The site on this TerD domain-containing protein poses a mixed chemical problem. Aromatic and aliphatic side chains lie among aspartates and glutamates, many of them on loops, so a binder has to cover greasy surface while leaving the nearby carboxylates either solvated or paired. The binder here is a helical minibinder of 72 residues that faces the site with helices 1, 3 and 4.

Target sequence: MASLVAGANAALTAENPGLDKLLIGFGWDVIASRGPQSEPVPLAIMCGDDGKALSDDHLVFFNQVESQDGAVTFASEADDEEIDVDLSRVPDAVTKIAFLLYIDPDVRGPGDFSPVRSAFVRVATADDRELVRFDIPMSEVRSSQALLLAELYRHRDDWKFRALGQGYAGGLAGVARDFRIDL

Starting binder sequence: MTREEIFEYVLKQVRLWVRFNRIDVSDAEVRRRVAEIIAGIPSNDVKVVLVEVLARMQARYGGDWKDAIRRQ

Co-folded model of the target and the binder:
Amino acid sequence: MASLVAGANAALTAENPGLDKLLIGFGWDVIASRGPQSEPVPLAIMCGDDGKALSDDHLVFFNQVESQDGAVTFASEADDEEIDVDLSRVPDAVTKIAFLLYIDPDVRGPGDFSPVRSAFVRVATADDRELVRFDIPMSEVRSSQALLLAELYRHRDDWKFRALGQGYAGGLAGVARDFRIDL
Amino acid sequence: MTREEIFEYVLKQVRLWVRFNRIDVSDAEVRRRVAEIIAGIPSNDVKVVLVEVLARMQARYGGDWKDAIRRQ
Repeated sequence: MASLVAGANAALTAENPGLDKLLIGFGWDVIASRGPQSEPVPLAIMCGDDGKALSDDHLVFFNQVESQDGAVTFASEADDEEIDVDLSRVPDAVTKIAFLLYIDPDVRGPGDFSPVRSAFVRVATADDRELVRFDIPMSEVRSSQALLLAELYRHRDDWKFRALGQGYAGGLAGVARDFRIDL
Repeated sequence: MTREEIFEYVLKQVRLWVRFNRIDVSDAEVRRRVAEIIAGIPSNDVKVVLVEVLARMQARYGGDWKDAIRRQ
């Protein structure tokens, strides 16, 4: 198991022969309050070489729970929220899969990550053996409305993980624009 | 997961879907519809259940996630 800092990367398939099925786990801790709690929502975007969404059918979240190719699926089994990835089903044109959290726009409160005390993203095998983990430096991104947590990316014939921890002030709409989701 | 755990998880996700898409439906109706749909699905795989429930809710009530994102 590797715990990464922002900007670091780790090998996945090169160090785990035969690895195809991944569990991408998301967790968070929201500071208790008298009012409604913020609800982070995970999402994944399957991207081509230009770092943009391959198509609108390659955004995976609670409103589109499975990508067109079936490679990425929104689910919950081992963590609060989980996205399943089957690398064997990822099209050759997809060179990167980005993982994000955004704040549910209907939650009363600041609409940003300020009430979120901690968050993490991790990659595990199908039997929940953790391969890599990134604890988000929340103090640096609390004012953001969406966070780009991490990505899986191709490196030669292998897949690797990169820790990012990048905030988006424009929220989900800003993410959609940056990844060229045709709205 | 038990059938009860599947129901509570799927209901949570459908409630989020309702809020996100601003669907005009009461929470009581949402709960009833989700229960009815789940009762007709023989699978105990929460992913299979969620996909089917959301598809049926979308067919019944509409919703366009692109419009929802655009409104934010």

Every structure and binding outcome below is computed, and nothing has been measured. Each step makes one substitution in the running best, which at first is the starting design.

## Step 1: Leu16 to Ile

Changing Leu16 to Ile in binder helix 1 leaves predicted binding about the same. The leucine rests against target Val41 and Phe62, and isoleucine offers the same hydrophobic volume with its branch nearer the backbone. The variant cannot be placed reliably on the target, so whether those contacts survive is uncertain. Leu16 stays.

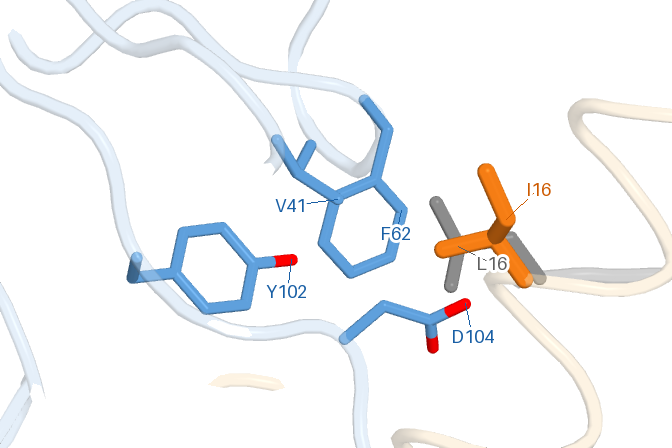
Binder Leu16 to Ile near target Val41 and Phe62, with the old side chain in gray, the new one in orange and target residues in blue. Dashes in these pictures mark polar contacts in a single prediction; the text goes by what most predictions agree on, which may be fewer bonds.

## Step 2: Phe20 to Asp

With Phe20 to Asp, a turn further along helix 1, the design is predicted to bind worse. The phenyl ring lies against target Phe61, Phe62, Asn63 and Leu172. The aspartate variant has no trustworthy docked structure, but a short, charged side chain is plausibly a poor match for this largely nonpolar patch. The substitution is dropped.

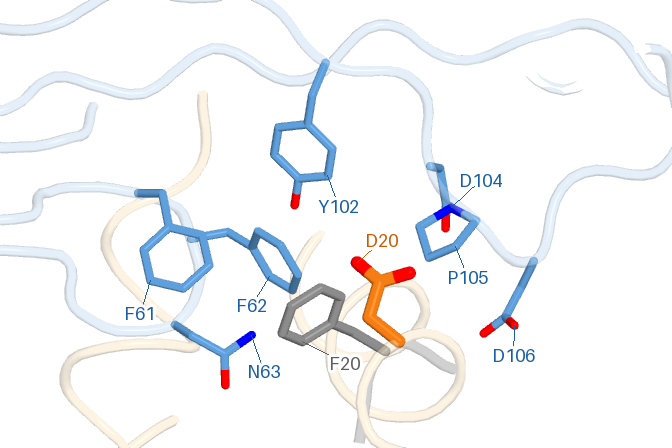
Binder Phe20 to Asp, with the variant laid onto the earlier pose near target Phe61, Phe62, Asn63 and Asp104.

## Step 3: Gln72 to Ser

At the binder's C-terminus, Gln72 to Ser is computed to be neutral. Glutamine sits against target Pro105, whereas serine only grazes that residue, Leu172 and Ala173. Elsewhere, binder Lys47 settles against target Asp84. The terminal contact seems to contribute little, and the starting design remains the running best.

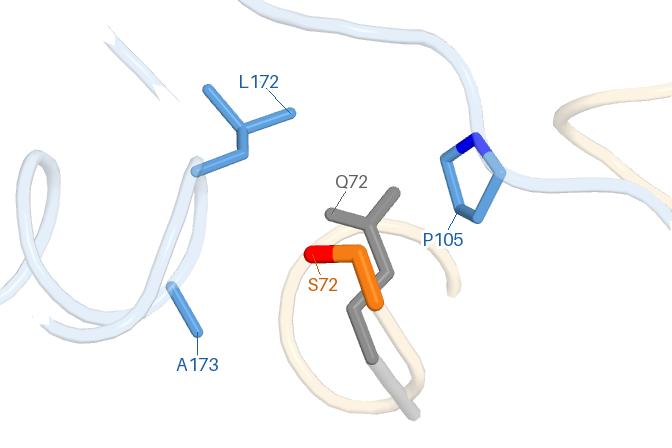
Binder Gln72 to Ser beside target Pro105, Leu172 and Ala173.

## Step 4: Leu54 to Met

Leu54 to Met, in helix 3, gives a design that is predicted to bind far better. Leucine hardly reaches target Phe62 and Val65, while the longer, unbranched methionine makes real contact with Val65. Binder Gln58 also gains a hydrogen bond to the backbone of target Asn63, and binder Lys66 comes against target Asp182. Filling a gap here may help the wider interface seat itself. Met54 is carried forward.

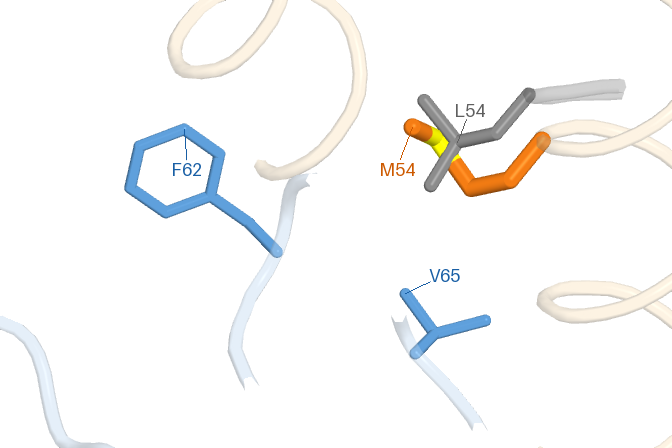
Binder Leu54 to Met with target Phe62 and Val65.

## Step 5: Trp17 to Tyr

Back in helix 1, Trp17 to Tyr is computed to be favorable. The indole leans on target Phe62 and Asn63 and hydrogen-bonds to the latter, yet tyrosine only brushes them. The contacts therefore do not explain the gain, though a smaller ring may be easier to accommodate. Tyr17 joins Met54 in the running best.

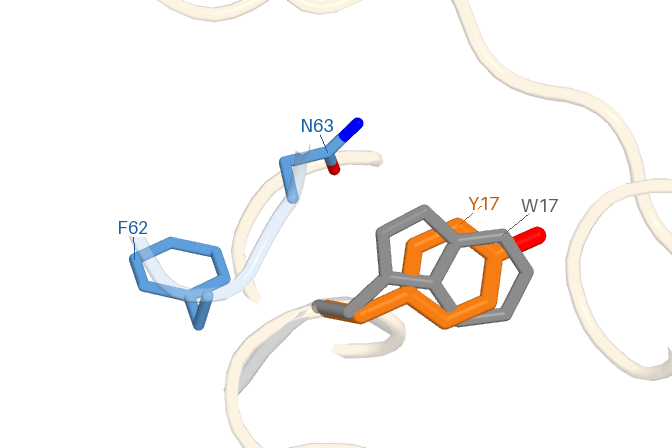
Binder Trp17 to Tyr next to target Phe62 and Asn63.

## Step 6: Met54 to Phe

The variant carrying Met54 to Phe is predicted to bind worse. Phenylalanine keeps the contact with target Val65 and extends to Phe62 and Asn63, but binder Phe20 loses its own contact with that asparagine. A rigid ring probably crowds a space that methionine fills by bending, so touching more of the target brings no benefit. Met54 is retained.

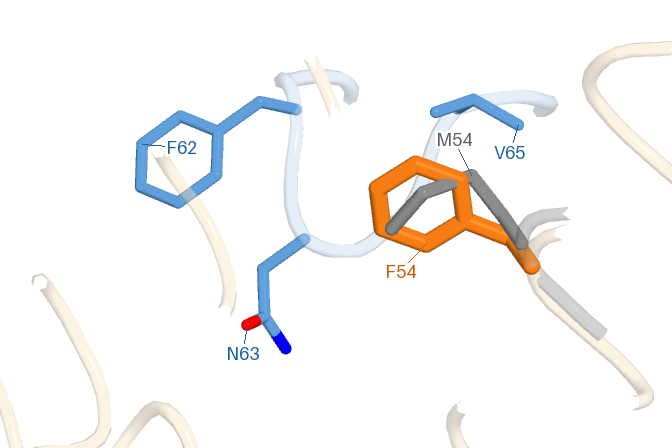
Binder Met54 to Phe among target Phe62, Asn63 and Val65.

## Step 7: Lys47 to Tyr

Lys47 to Tyr, earlier in helix 3, is computed to be unfavorable. Lysine runs along target Thr73 and Ala75 and ends in a salt bridge with Asp84. Tyrosine still touches Thr73 and Ala75, but exchanges the salt bridge for a hydrogen bond to target Glu66, and binder Met54 comes off target Val65. The new bond apparently cannot repay these losses, and Lys47 stays.

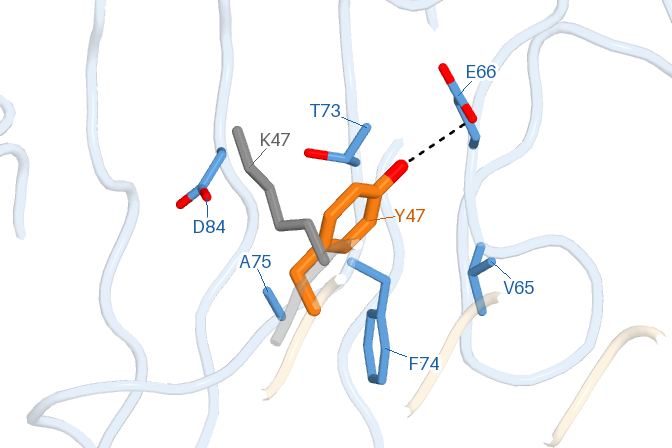
Binder Lys47 to Tyr with target Glu66, Thr73, Ala75 and Asp84.

## Step 8: Phe20 to Met

With Phe20 to Met in helix 1, the binder is predicted to bind far better. Methionine keeps target Phe62 but leaves Phe61, Asn63 and Leu172 for Tyr102 and Pro105. The flexible chain seems to reach a nonpolar surface that the ring fits less well, without the charge that aspartate brings.

Other contacts shift too. Binder Met1 meets target Ser76, binder Tyr9 hydrogen-bonds to the backbone of target Ala75, and binder Trp65 reaches target Phe62. Meanwhile binder Tyr9 and Gln13 let go of target Glu81, and Gln13 also leaves target Phe74. Some of the gain may come from this reseating. The running best now carries Tyr17, Met20 and Met54.

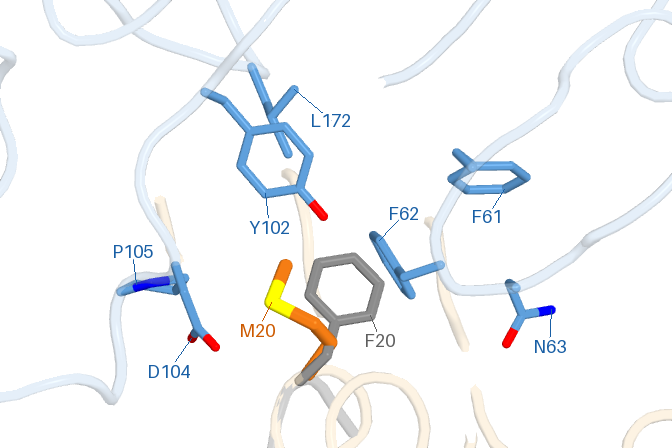
Binder Phe20 to Met amid target Phe61, Phe62, Tyr102 and Pro105.

## Step 9: Ile69 to Phe

In helix 4, Ile69 to Phe makes little difference to predicted binding. Isoleucine nestles among target Phe62, Leu172, Ala173 and Leu183. Phenylalanine covers much the same patch, adds target Phe61, and meets Ala173 through a hydrogen bond between backbones. Binder Gln13 regains its hydrogen bond to target Glu81. The ring appears to be tolerated without advantage, so Ile69 is kept.

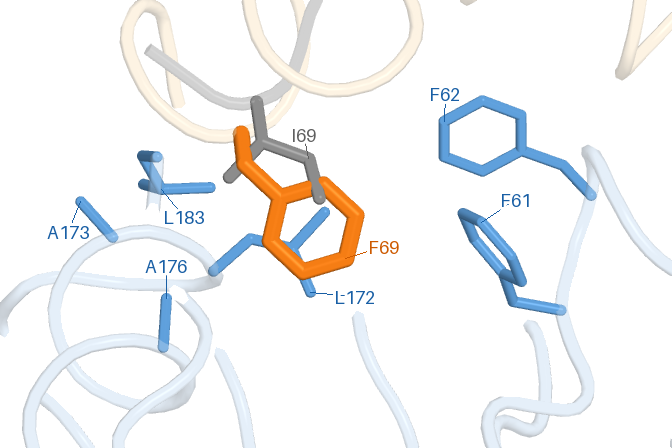
Binder Ile69 to Phe with target Phe61, Phe62, Leu172, Ala173 and Leu183.

## Step 10: Leu50 to Phe

Leu50 to Phe, in helix 3, is computed to be strongly unfavorable. Both side chains lie on target Val65 and Phe74, and the hydrogen bond from binder Gln13 to target Glu81 returns, so the contacts do not account for the drop. One possibility is that the ring is too bulky for a space leucine already fills. Leu50 remains.

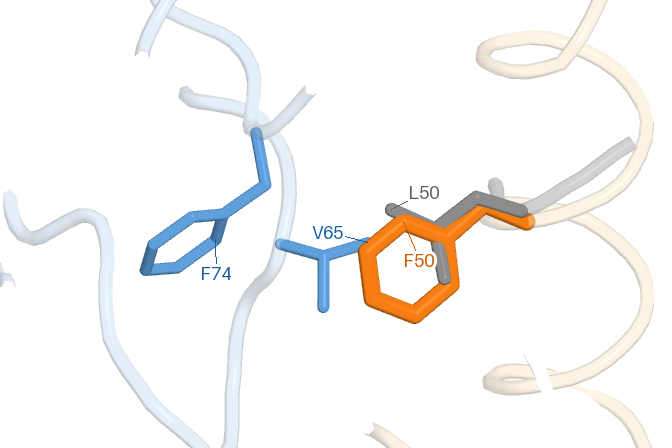
Binder Leu50 to Phe against target Val65 and Phe74.

## Step 11: Val46 to Met

After Val46 to Met, also in helix 3, the design is predicted to bind about as well as before. Valine just skims target Ser76. Methionine reaches target Ala75, but binder Lys47 loses its contact with that same residue, which suggests an even trade. The running best is unchanged.

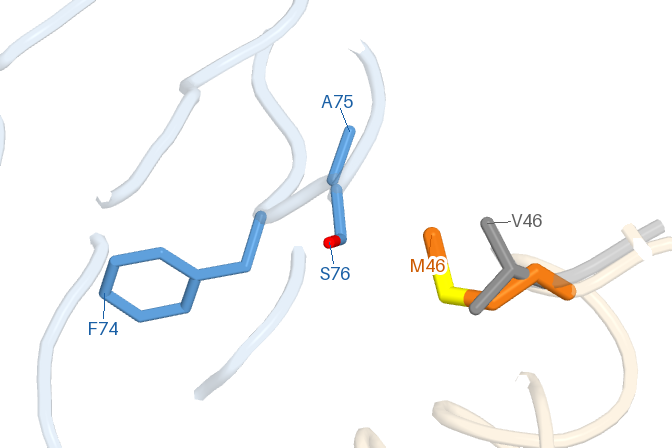
Binder Val46 to Met near target Phe74, Ala75 and Ser76.

## Step 12: Lys66 to Glu

Reversing a charge in helix 4 with Lys66 to Glu yields a variant predicted to bind far worse. Lysine forms a salt bridge with target Asp56, donates a hydrogen bond to the backbone of Asp182, and lies along Asp182 and Leu183. Glutamate holds no lasting contact with the target. It cannot donate that bond and is probably repelled by the acidic surroundings. Lys66 is kept.

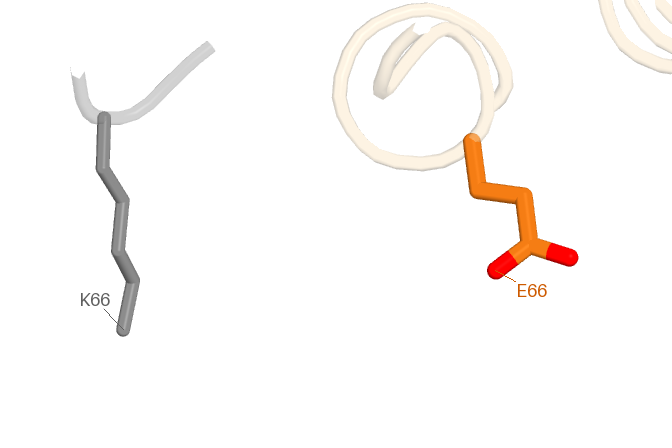
Binder Lys66 to Glu, with the old binder laid onto the new pose and no target residue close enough to draw.

## Step 13: Arg19 to Asp

Arg19 to Asp, in helix 1, is computed to be highly unfavorable. Arginine makes a salt bridge with target Asp104 and rests against Asp106. The variant's position on the target is uncertain, but a likely cause is that it presents a negative charge to an already acidic loop. Arg19 stays.

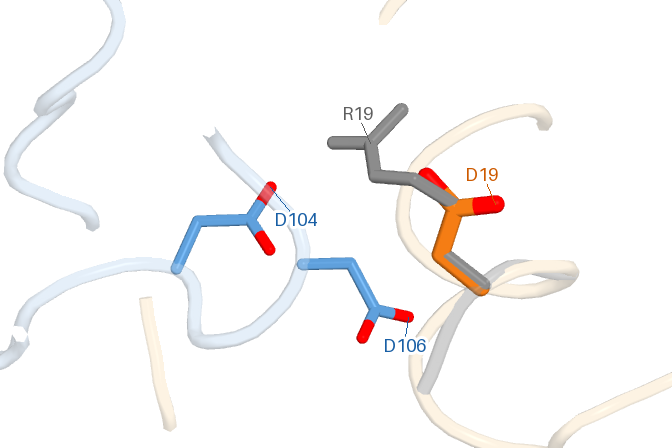
Binder Arg19 to Asp, with the variant laid onto the earlier pose beside target Asp104 and Asp106.

## Step 14: Lys66 to Arg

Predicted binding is essentially unchanged by Lys66 to Arg. Arginine preserves the salt bridge to target Asp56, the hydrogen bond to the Asp182 backbone and the contact with Leu183, although binder Asn21 loses its hydrogen bond to target Asn63. Set beside the glutamate result, this suggests that positive charge matters more here than the shape of the group carrying it. The running best keeps lysine.

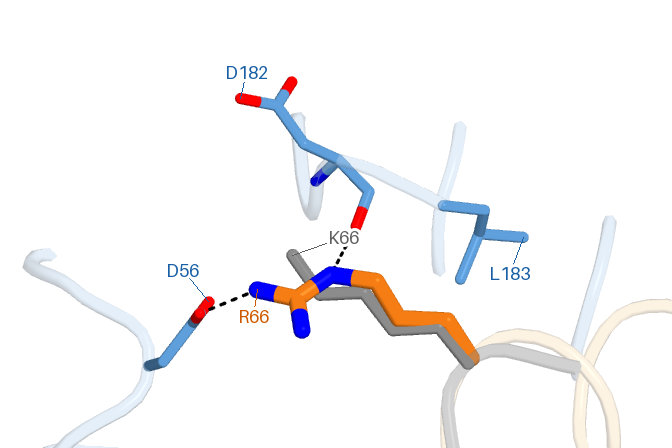
Binder Lys66 to Arg with target Asp56, Asp182 and Leu183.

## Step 15: Trp65 to Tyr

With Trp65 to Tyr in helix 4, the design is predicted to bind worse. The indole spans target Asp56, Leu59, Phe61, Phe62, Asn63 and Ile181. Tyrosine holds on to the stretch from Phe61 to Asn63 and hydrogen-bonds to Asp56, but no longer covers Leu59 or Ile181. That lost nonpolar contact seems to outweigh both the new bond and a restored one between binder Gln13 and target Glu81. Trp65 is retained.

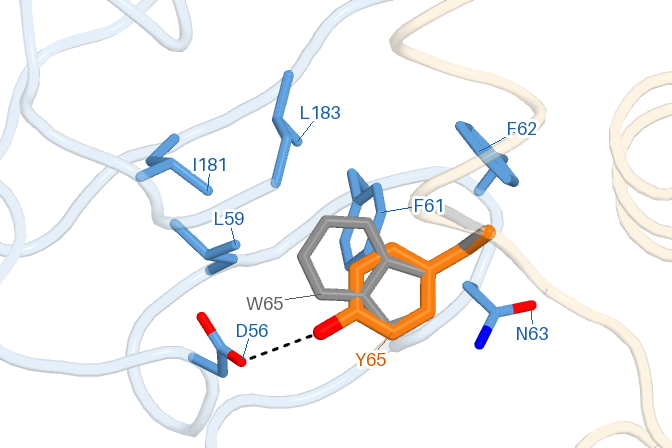
Binder Trp65 to Tyr among target Asp56, Leu59, Phe61, Phe62 and Ile181.

## Step 16: Gln72 to Trp

Gln72 to Trp, at the end of the chain, is computed to be very unfavorable. In the running best this glutamine touches target Leu172, while the tryptophan variant gives no dependable placement. Since serine is tolerated here in the starting design, the trouble is more likely the added bulk than the loss of glutamine. The substitution is set aside.

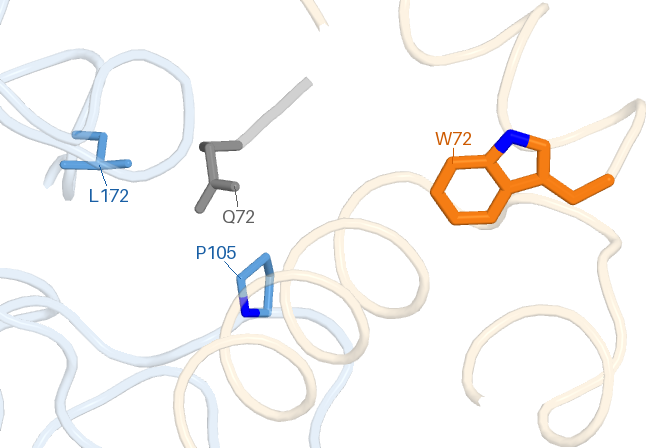
Binder Gln72 to Trp, with the variant laid onto the earlier pose near target Pro105 and Leu172.

## Step 17: Ile69 to Tyr

The helix 4 variant Ile69 to Tyr is predicted to bind worse. Tyrosine hydrogen-bonds to the backbone of target Ala173 and keeps Leu183, but gives up Phe62 and Leu172. Binder Trp65 shifts from target Asp56 and Ile181 toward Leu183, and binder Ala68 leaves target Phe62, though binder Gln13 again bonds to target Glu81. Because phenylalanine is tolerated, the hydroxyl is the likely source of the disturbance in this greasy patch. Ile69 stays.

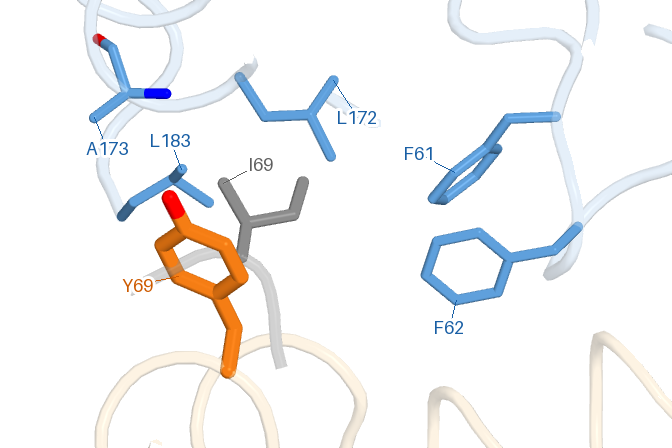
Binder Ile69 to Tyr with target Phe62, Leu172, Ala173 and Leu183.

## Step 18: Asn21 to Tyr

Asn21 to Tyr, in helix 1, is computed to be unfavorable. Either residue hydrogen-bonds to target Asn63, and the ring also presses on Phe62 and Asn63. Binder Gln13 and Gln58 gain hydrogen bonds to target Glu81 and Asn63 respectively, while binder Met1 leaves target Ser76. These contacts offer no clear explanation, although crowding is conceivable. Asn21 is kept.

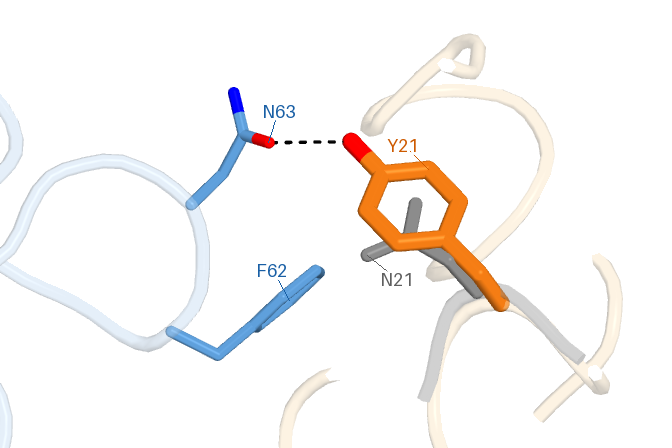
Binder Asn21 to Tyr beside target Phe62 and Asn63.

## The overall best design

The best design is the one from step 8, combining Trp17 to Tyr, Phe20 to Met and Leu54 to Met. It is predicted to bind far better than the start, and its interface is modelled with confidence.

Final binder sequence: MTREEIFEYVLKQVRLYVRMNRIDVSDAEVRRRVAEIIAGIPSNDVKVVLVEVMARMQARYGGDWKDAIRRQ

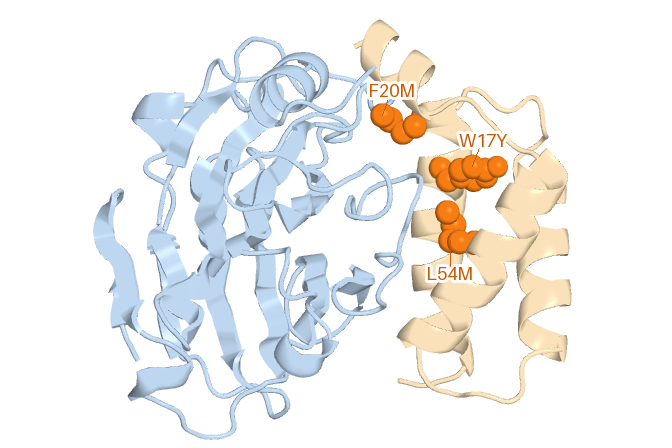
The whole final complex, with the target in pale blue, the binder in pale orange and the side chains that differ from the start as orange spheres.

## What this target wants from a binder

The predictions favor a nonpolar center fitted around target Phe62 and Val65, with shape counting as much as hydrophobicity. Of the residues tried, flexible methionine does best at binder positions 20 and 54, leucine at 50, and the broad tryptophan ring at 65. Position 69 accepts isoleucine or phenylalanine, and 16 appears to accept leucine or isoleucine. Beside target Asn63, the smaller options are preferred, with tyrosine at binder position 17 and asparagine at 21.

Around that center, the predictions favor positive charges facing the target's carboxylates: binder Arg19 with target Asp104, binder Lys47 with target Asp84, and lysine or arginine at binder position 66 with target Asp56. They disfavor acidic residues at binder positions 19, 20 and 66, tyrosine at 69, and the aromatic replacements tried at 21, 47, 50, 54 and 72. In these models, an added hydrogen bond does not make up for a lost salt bridge or a loss of well-fitted nonpolar contact.